An asparagine on a loop of the target, an FkbM family methyltransferase from Bacteroidota, lay at the heart of this site, surrounded by side chains from all three heavy-chain CDRs of an antibody Fv. Every structure and every effect on binding described here came from computation, with nothing measured in the laboratory.

Target sequence: MKQVIKKDSNCIDVGAHKGEILSQIIRLAPEGTHFAFEPIPALFENLKNNFPQVTLYPYALCNSKGESYFQWVKNAPAYSGLKKRTYAVQMPEIDQIRVETERLDQVIPENTRIDFIKIDVEGAEFEVLKGAERILRDNSPIIIFECGLGASEFYMTDPNEVFTFFQNLNLNIYTLEGFIKKQLPLSKELFLNMYQQNSEYYFVVSP

Starting Fv: VH: QVQLVESGGGLVKPGGSLRLSCAASGFDFSSYFMTWIRQAPGQGLEWVSYITSRRNRAYYADSVKGRFTISRDNAKNSLFLQMNSLRVEDTAVYYCARNKNYSAMDVWGQGTTVTVSS VL: DIQMTQSPSSLSASVGDRVTITCRASQSIYQYVNWYQQKPGKAPKLLIYAASKLQSGVPSRFSGSGSGTDFTLTISSLQPEDFATYYCQQSTGNSKLTFGQGTRLEIK

The predicted pose of the binder on its target:
Amino acid sequence: MKQVIKKDSNCIDVGAHKGEILSQIIRLAPEGTHFAFEPIPALFENLKNNFPQVTLYPYALCNSKGESYFQWVKNAPAYSGLKKRTYAVQMPEIDQIRVETERLDQVIPENTRIDFIKIDVEGAEFEVLKGAERILRDNSPIIIFECGLGASEFYMTDPNEVFTFFQNLNLNIYTLEGFIKKQLPLSKELFLNMYQQNSEYYFVVSP
Amino acid sequence: QVQLVESGGGLVKPGGSLRLSCAASGFDFSSYFMTWIRQAPGQGLEWVSYITSRRNRAYYADSVKGRFTISRDNAKNSLFLQMNSLRVEDTAVYYCARNKNYSAMDVWGQGTTVTVSS
Amino acid sequence: DIQMTQSPSSLSASVGDRVTITCRASQSIYQYVNWYQQKPGKAPKLLIYAASKLQSGVPSRFSGSGSGTDFTLTISSLQPEDFATYYCQQSTGNSKLTFGQGTRLEIK
């Protein structure tokens, strides 16, 4: 983050959770305008109190506007998401809460520069990205997204489609280490292999 | 000192063409989205076009799409509006503006007047 | 397209009055309303952005509020220099930039 975030960078944190990334964003870009999204009510209220300078929304971002049910895993909130897990589990402390879904392109005002995006939504990353096509096309931001271990298959994410999506926007995919060391972007074959093997935790997208 | 100065307005006949310029100074022009706004005599404000900073993506109001072209030259700190196939209803003062966050226009030029009349 | 409807279209008031101008959007625009003041023969001047944030150099008697579809610009104690036309403006991610039709504030 230090290598790409300037003091006036405008940043988006999707899945802000407890605000760890937000606090670093504010430290690195105190002059920037920042947006954050967290659908879990307790976390959202805590973020509002701790980050009054950030534009915060309780939306679950995806590729459509509407209402949906969010699976709140009370004993492990970091695993909460839009997709319901299989019906075989009766012991977990799971509540359904009603949330608004939104597209990032709808919520971020047009004519606003975006420099950096962090996405960590437990496997729904591609749905968020599909809802952000305008922002990516207009701004070519640096994007960090997490590969959710065991979560992406519930969203039927095809890594071929992920790679093609960025390729069509003239954006490159890197490993986190490769980006920091200024190595070449991943080929399609290497990205597919890493994605399927779950060998990388973070991917970086850059022009 | 942050400043925007429009030029290139004038009298033109319907069907004619005109090119507006906006000279920017006192800020990092290449980092900002830029916008054209117009105001017909006695009327309110109307958005015409904006252009992004890094990818030079251009967006237009429906009333001017296909006739107007926004462009920028970041090396010369200049914004342009090429206006073709002008109509009487394009008569207005044309402002250039710098876009702040939240799509707010925090710096405006003084405007340049375009009159389309036979 | 998102329509922005200002009320009233004109208003007469005295120095010292509290003035409220409203702006209604045809659909939710979150908090993305900006307010401008324009005096005759001059370019518009930004007053309030993102519904409630005061632009640098703007007197604290100006304030903004609202979210969703209904927004308000308030002048707490009207001054002689505040007689002007006021515009609201929106930009959301799926619509063109649009302005309200304006509110002319005149001396009574």
């Amino acid at each position: 983050m230090k290598q790409v975030i300037k003091k006036d960078s405008n940043c988006i944190d999707v899945g802000a959770h407890k605000g760890e990334i937000l606090s670093q964003i504010i430290r690195l870009a105190p002059e920037g305008t920042h947006f954050a999204f967290e659908p879990i009510p307790a976390l959202f209220e805590n973020l509002k109190n701790n980050f009054p300078q950030v534009t915060l929304y309780p939306y679950a971002l995806c590729n459509s506007k509407g209402e949906s049910y969010f699976q709140w895993v009370k004993n492990a909130p970091a695993y909460s998401g839009l997709k319901k897990r299989t019906y075989a589990v009766q012991m977990p402390e799971i509540d359904q809460i009603r949330v608004e879904t939104e597209r990032l392109d709808q919520v971020i005002p047009e004519n606003t520069r975006i420099d950096f995006i962090k996405i960590d939504v437990e496997g729904a990353e591609f749905e968020v990205l599909k809802g952000a096509e305008r922002i990516l096309r207009d701004n070519s931001p640096i994007i960090i997204f997490e590969c959710g271990l065991g979560a992406s298959e519930f969203y039927m994410t095809d890594p071929n489609e992920v790679f093609t999506f960025f390729q069509n926007l003239n954006l490159n995919i890197y490993t986190l280490e490769g980006f920091i060391k200024k190595q070449l972007p991943l080929s399609k074959e290497l990205f597919l292999n890493m994605y399927q093997q779950n060998s990388e935790y973070y991917f970086v997208v850059s022009p | 000192q942050v400043q925007l100065v429009e030029s290139g307005g004038g009298l033109v006949k319907p069907g004619g063409s005109l090119r507006l310029s906006c000279a920017a100074s006192g800020f990092d022009f290449s980092s900002y989205f830029m916008t054209w706004i117009r105001q017909a005599p006695g009327q309110g404000l109307e958005w015409v076009s904006y252009i992004t900073s890094r990818r030079n993506r251009a967006y237009y109001a429906d009333s001017v799409k296909g006739r107007f072209t926004i462009s920028r030259d970041n090396a010369k700190n200049s914004l342009f509006l090429q206006m073709n196939s002008l109509r009487v209803e394009d008569t207005a003062v044309y402002y250039c503006a710098r876009n702040k966050n939240y799509s707010a226009m925090d710096v405006w030029g003084q405007g340049t007047t375009v009159t389309v009349s036979s | 397209d998102i329509q922005m409807t200002q009320s009233p279209s004109s208003l007469s008031a005295s120095v010292g009055d509290r003035v409220t101008i409203t702006c209604r959007a045809s659909q939710s625009i979150y908090q993305y309303v900006n307010w401008y003041q324009q005096k005759p023969g001059k370019a518009p001047k930004l007053l309030i952005y993102a519904a409630s944030k005061l632009q640098s150099g703007v007197p604290s008697r100006f304030s903004g509020s609202g979210s969703g579809t209904d927004f308000t610009l308030t002048i707490s104690s009207l001054q002689p220099e505040d007689f002007a036309t006021y515009y609201c403006q929106q930009s959301t991610g799926n619509s063109k930039l649009t302005f309200g039709q304006g509110t002319r504030l005149e001396i009574k």

Numbering runs sequentially along each chain, and antibody residues are marked heavy-chain or light-chain. The asparagine was the target's N111, flanked by E110 and T112. The heavy chain also reached the target's D115, D138 and N139, while the light chain covered its Y57, Q106 and V107.

The first design, light-chain G93P in CDR-L3, was predicted to diminish binding sharply. The glycine backbone had hydrogen-bonded to the target's Q106 and R134, but the mutant could not be placed reliably. Proline lacks an amide hydrogen and restricts the backbone, so it may have distorted the loop.

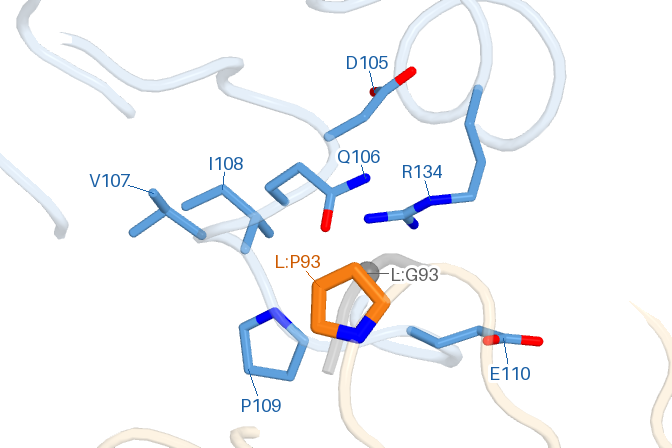
Light-chain G93P near target Q106 and R134, with the old side chain gray, the new one orange and target residues blue. Each close-up shows one of several predicted models, with close polar atoms joined by dashes; a bond that most other predictions lack is treated as absent in the text.

Light-chain Y30F in CDR-L1 was predicted to be neutral. Phenylalanine kept the tyrosine's contacts with the target's Y57, Y59, Q106 and V107 but lost its hydrogen bond to E102, suggesting that the hydroxyl contributed little. The tyrosine stayed.

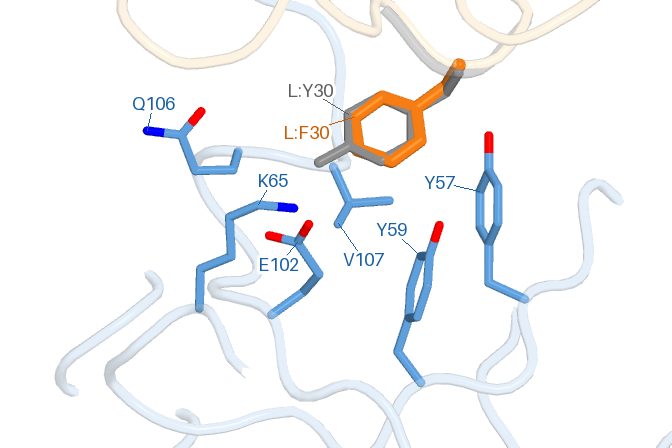
Light-chain Y30F with target Y57, Y59, E102 and V107.

A design combining heavy-chain Y50I + light-chain Y30L + light-chain K96N was predicted to bind much worse. Heavy-chain Y50, in CDR-H2, had hydrogen-bonded to the target's E110 and rested against N111, whereas light-chain K96 had only grazed E110. Isoleucine cannot make that hydrogen bond, but with no dependable model of the complex, the cause remained open.

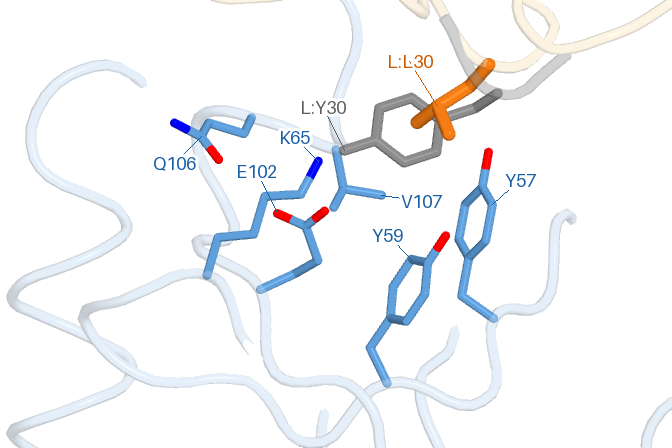
Light-chain Y30L with target Y57, Y59 and V107.

Heavy-chain Y50M + heavy-chain S103T + light-chain L97G was predicted to be strongly deleterious, and its binding mode was uncertain. All three positions bordered the target's central loop: the tyrosine at E110 and N111, the CDR-H3 serine hydrogen-bonding to E110 and T112, and the CDR-L3 leucine just reaching N111. Together the mutations may have spoiled the fit around that loop.

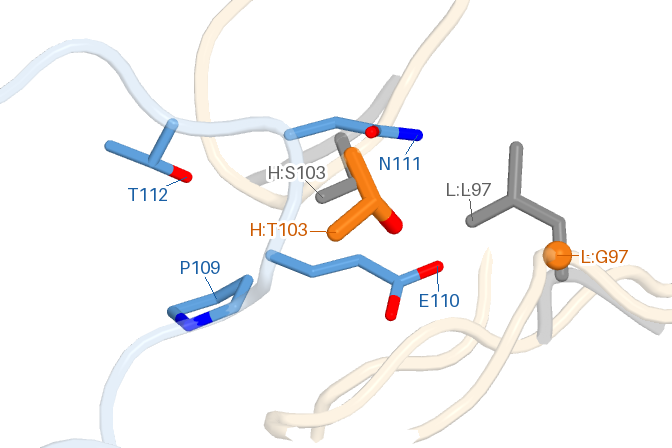
Heavy-chain S103T and light-chain L97G around target E110, N111 and T112.

With light-chain N94I in CDR-L3, predicted binding was essentially unchanged. The asparagine had hydrogen-bonded to the target's Q106, while isoleucine merely brushed D105 and Q106. Heavy-chain S103 gained a bond to the target's N111 backbone, perhaps compensating. The starting Fv remained the best design so far.

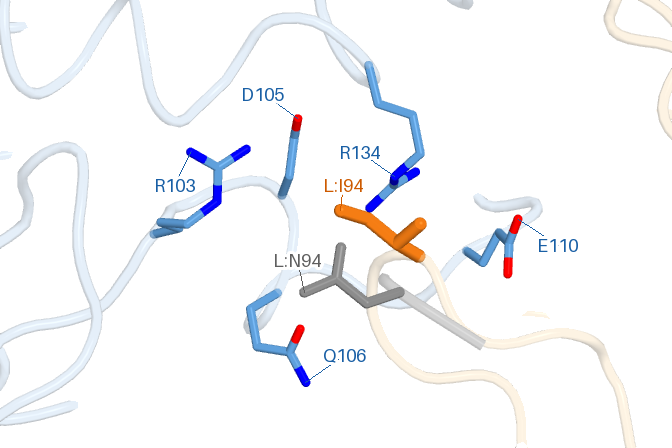
Light-chain N94I beside target D105 and Q106.

Heavy-chain Y59R in CDR-H2 was predicted to boost binding. Tyrosine had lain against the target's D138 and hydrogen-bonded to it, whereas arginine formed salt bridges with both D138 and E110. A long, positive side chain probably suited this acidic pair, although contacts shifted elsewhere too. This became the best design so far.

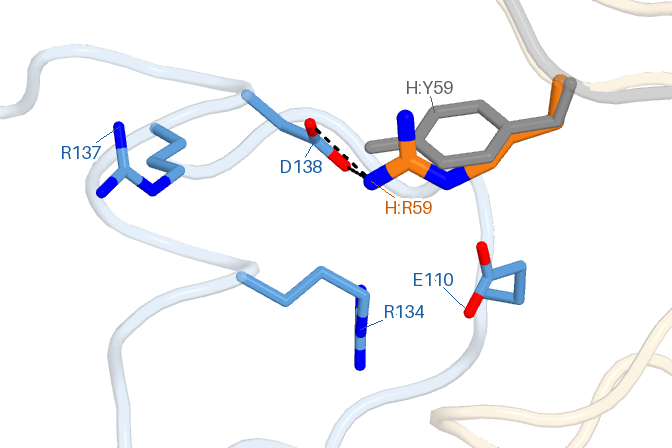
Heavy-chain Y59R with target E110 and D138.

On that background, light-chain Y32N in CDR-L1 was predicted to be neutral and was not kept. Asparagine preserved the hydrogen bond to the target's V107 backbone and the contact with P109, while giving up the bond to Y57. The aromatic ring appeared dispensable.

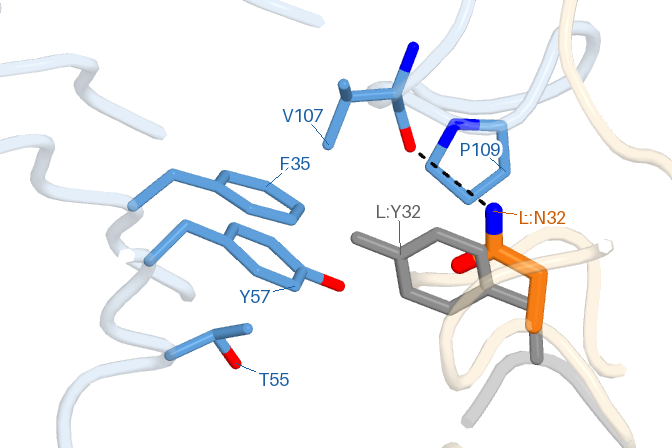
Light-chain Y32N with target Y57, V107 and P109.

Heavy-chain Y50H + heavy-chain R57L + light-chain Y30K was predicted to diminish binding greatly, and no trustworthy complex emerged. Heavy-chain R57 had sat near the target's like-charged R137 but also formed a salt bridge with D138, which leucine cannot do. The design additionally shortened the side chain facing the target's E110 and put a charge beside its Y57 and V107. Any of these could have contributed.

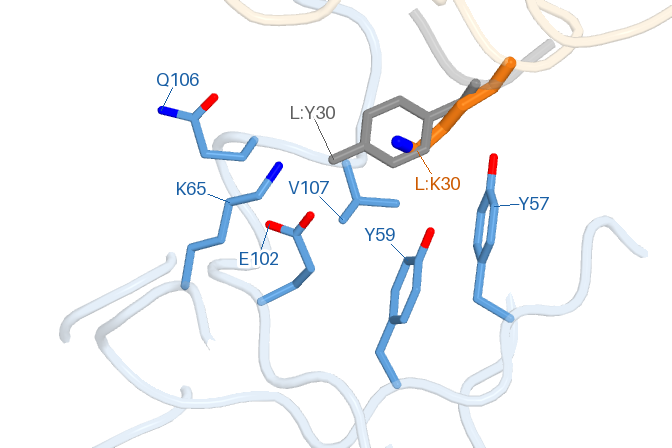
Light-chain Y30K with target Y57, Y59, E102 and V107.

Heavy-chain Y102W in CDR-H3 was predicted to bind worse. Tyrosine had covered the target's strand residues T33 and F35 and hydrogen-bonded to T55. Tryptophan touched all three but lost the bond, and light-chain G93 lost its backbone bond to the target's Q106. The smaller ring with its hydroxyl seemed the closer fit.

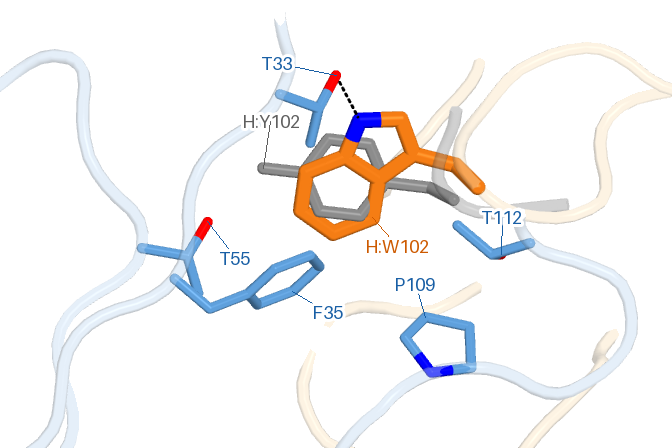
Heavy-chain Y102W against target T33, F35 and T55.

The combination heavy-chain T35I + heavy-chain Y50S + heavy-chain N101R was predicted to be deleterious. Serine gave up the tyrosine's hydrogen bond to the target's E110 and most of its contact with N111. Arginine stayed against the target's T33 without the asparagine's hydrogen bond, and isoleucine, like threonine, only skimmed N111. CDR-H2 also lost bonds to the target's D115 and S140, so the damage may have been spread across the interface.

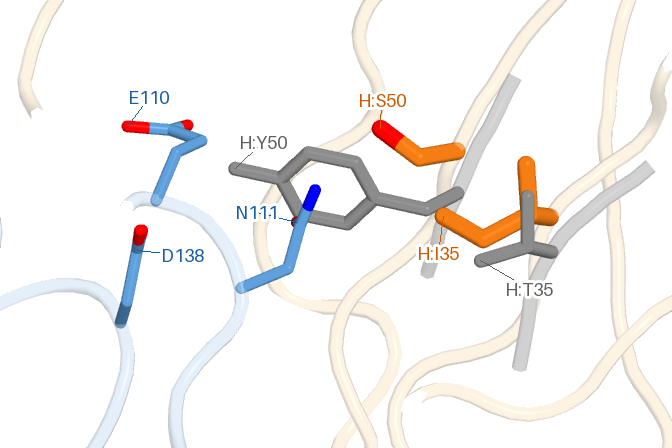
Heavy-chain Y50S and T35I near target E110 and N111.

Heavy-chain R59Y + light-chain Q31E + light-chain S95P was predicted to bind far worse, with no reliable placement on the target. The reversion removed the salt bridges to the target's E110 and D138, glutamate replaced a glutamine bonded to its Y57, and proline entered CDR-L3 near E110. Since the starting Fv had accommodated heavy-chain Y59, the light-chain mutations probably shared responsibility.

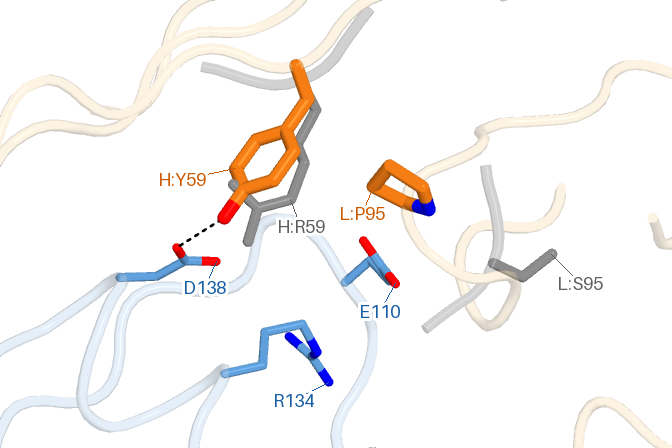
Heavy-chain R59Y and light-chain S95P near target E110, R134 and D138.

Heavy-chain F33Y + light-chain S95H + light-chain L97Q was predicted to be beneficial. In CDR-H1, tyrosine kept the ring against the target's N111 and R113 and added a hydrogen bond to N139. Glutamine hydrogen-bonded to N111, which leucine had scarcely reached, while histidine made only glancing contacts. The new bonds plausibly outweighed those lost between heavy-chain R59 and target E110 and between heavy-chain S103 and target T112, though no mutation was tested alone. All three entered the best design so far.

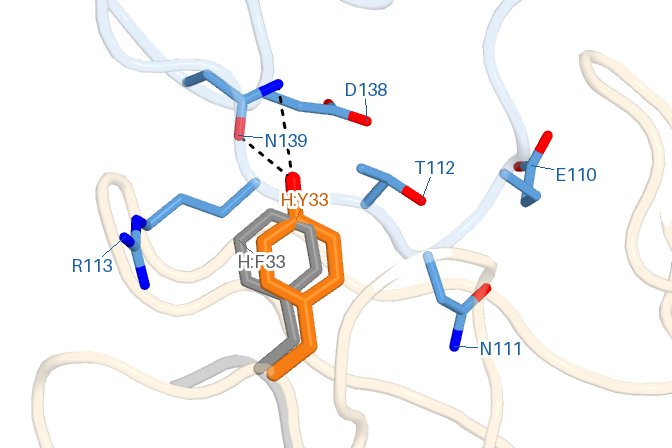
Heavy-chain F33Y among target N111, R113 and N139.

Heavy-chain Y33S + heavy-chain T52D + heavy-chain R55F was predicted to be severely deleterious, leaving the complex poorly defined. Serine removed the ring lying over the target's N111 and R113, and aspartate brought a negative charge beside its D138. Phenylalanine could not reproduce the arginine's hydrogen bonds to the target's S140 and L169 backbone. Each was a plausible cause.

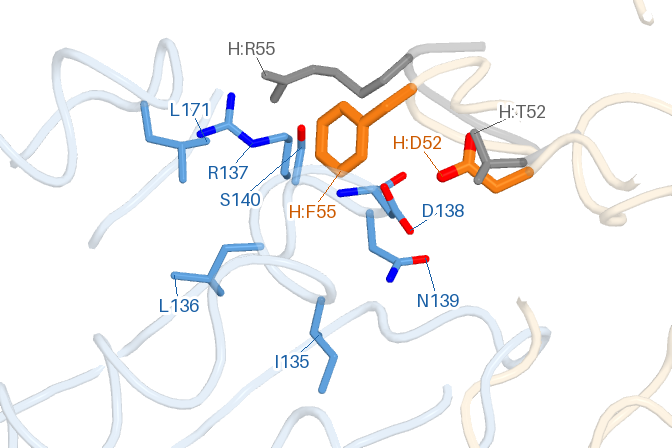
Heavy-chain R55F and T52D, laid onto the earlier design's pose, near target D138 and S140.

Light-chain Y30L by itself was predicted to leave binding about the same and was not adopted. Leucine nestled against the target's Y57 and V107, dropping the tyrosine's contacts with Y59, Q106 and E102. A modest hydrophobic side chain apparently sufficed, which suggests that the other mutations caused the loss in the earlier combination containing Y30L.

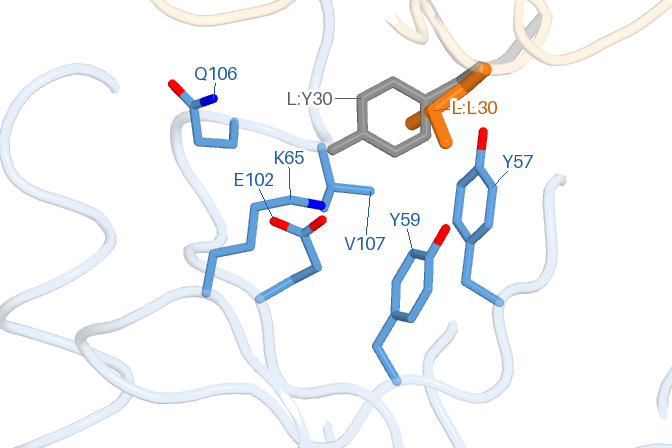
Light-chain Y30L with target Y57, Y59, E102 and V107.

Heavy-chain S103G + light-chain Y30L + light-chain N94G was predicted to boost binding, and all three were kept. Heavy-chain G103 traded the serine's contacts with the target's N111 for a backbone hydrogen bond to T112. Light-chain G94 retained a backbone bond to the target's E110 while losing contact with D105 and R134, and leucine again met Y57 and V107. Because Y30L alone had been neutral, one or both glycines probably mattered, perhaps by letting the CDRs settle around the central loop.

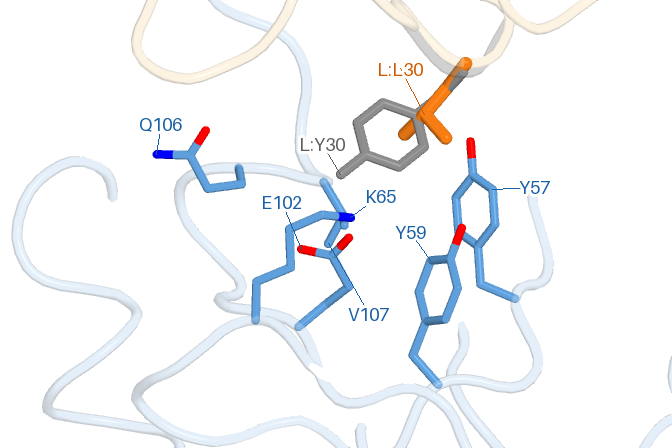
Light-chain Y30L beside target Y57, Q106 and V107.

This design was the best overall and was predicted to bind far better than the starting Fv, with a confidently modelled interface. It carried heavy-chain F33Y + Y59R + S103G and light-chain Y30L + N94G + S95H + L97Q.

Final Fv: VH: QVQLVESGGGLVKPGGSLRLSCAASGFDFSSYYMTWIRQAPGQGLEWVSYITSRRNRARYADSVKGRFTISRDNAKNSLFLQMNSLRVEDTAVYYCARNKNYGAMDVWGQGTTVTVSS VL: DIQMTQSPSSLSASVGDRVTITCRASQSILQYVNWYQQKPGKAPKLLIYAASKLQSGVPSRFSGSGSGTDFTLTISSLQPEDFATYYCQQSTGGHKQTFGQGTRLEIK

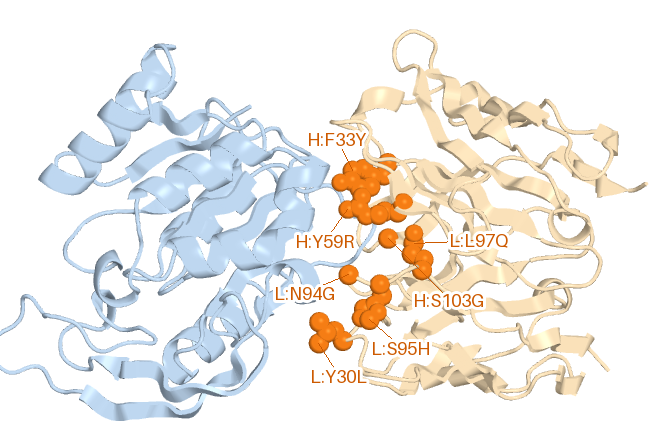
The whole final complex, with the target pale blue, the antibody pale orange and side chains that differ from the start as orange spheres.

For this target, the predictions favored enclosing the E110 to R113 loop with aromatic and polar side chains: tyrosine at heavy-chain 33 and 50, asparagine at heavy-chain 99 and glutamine at light-chain 97. Glycines at heavy-chain 103 and light-chain 94 suited close backbone contact, although the support for these choices came from combined mutations or retained contacts. The clearest single preferences were arginine at heavy-chain 59, facing the target's D138, and tyrosine over tryptophan at heavy-chain 102, facing its F35 and T55. Heavy-chain R54 and R55 supplied further bonds to the target's D115 and S140. Light-chain 30 accepted aromatic residues or leucine, and light-chain 32 tolerated asparagine.

The predictions argued against proline at light-chain 93. More tentatively, they disfavored replacing heavy-chain Y50, since every design that did so fared worse, and placing an acidic side chain beside the target's D138.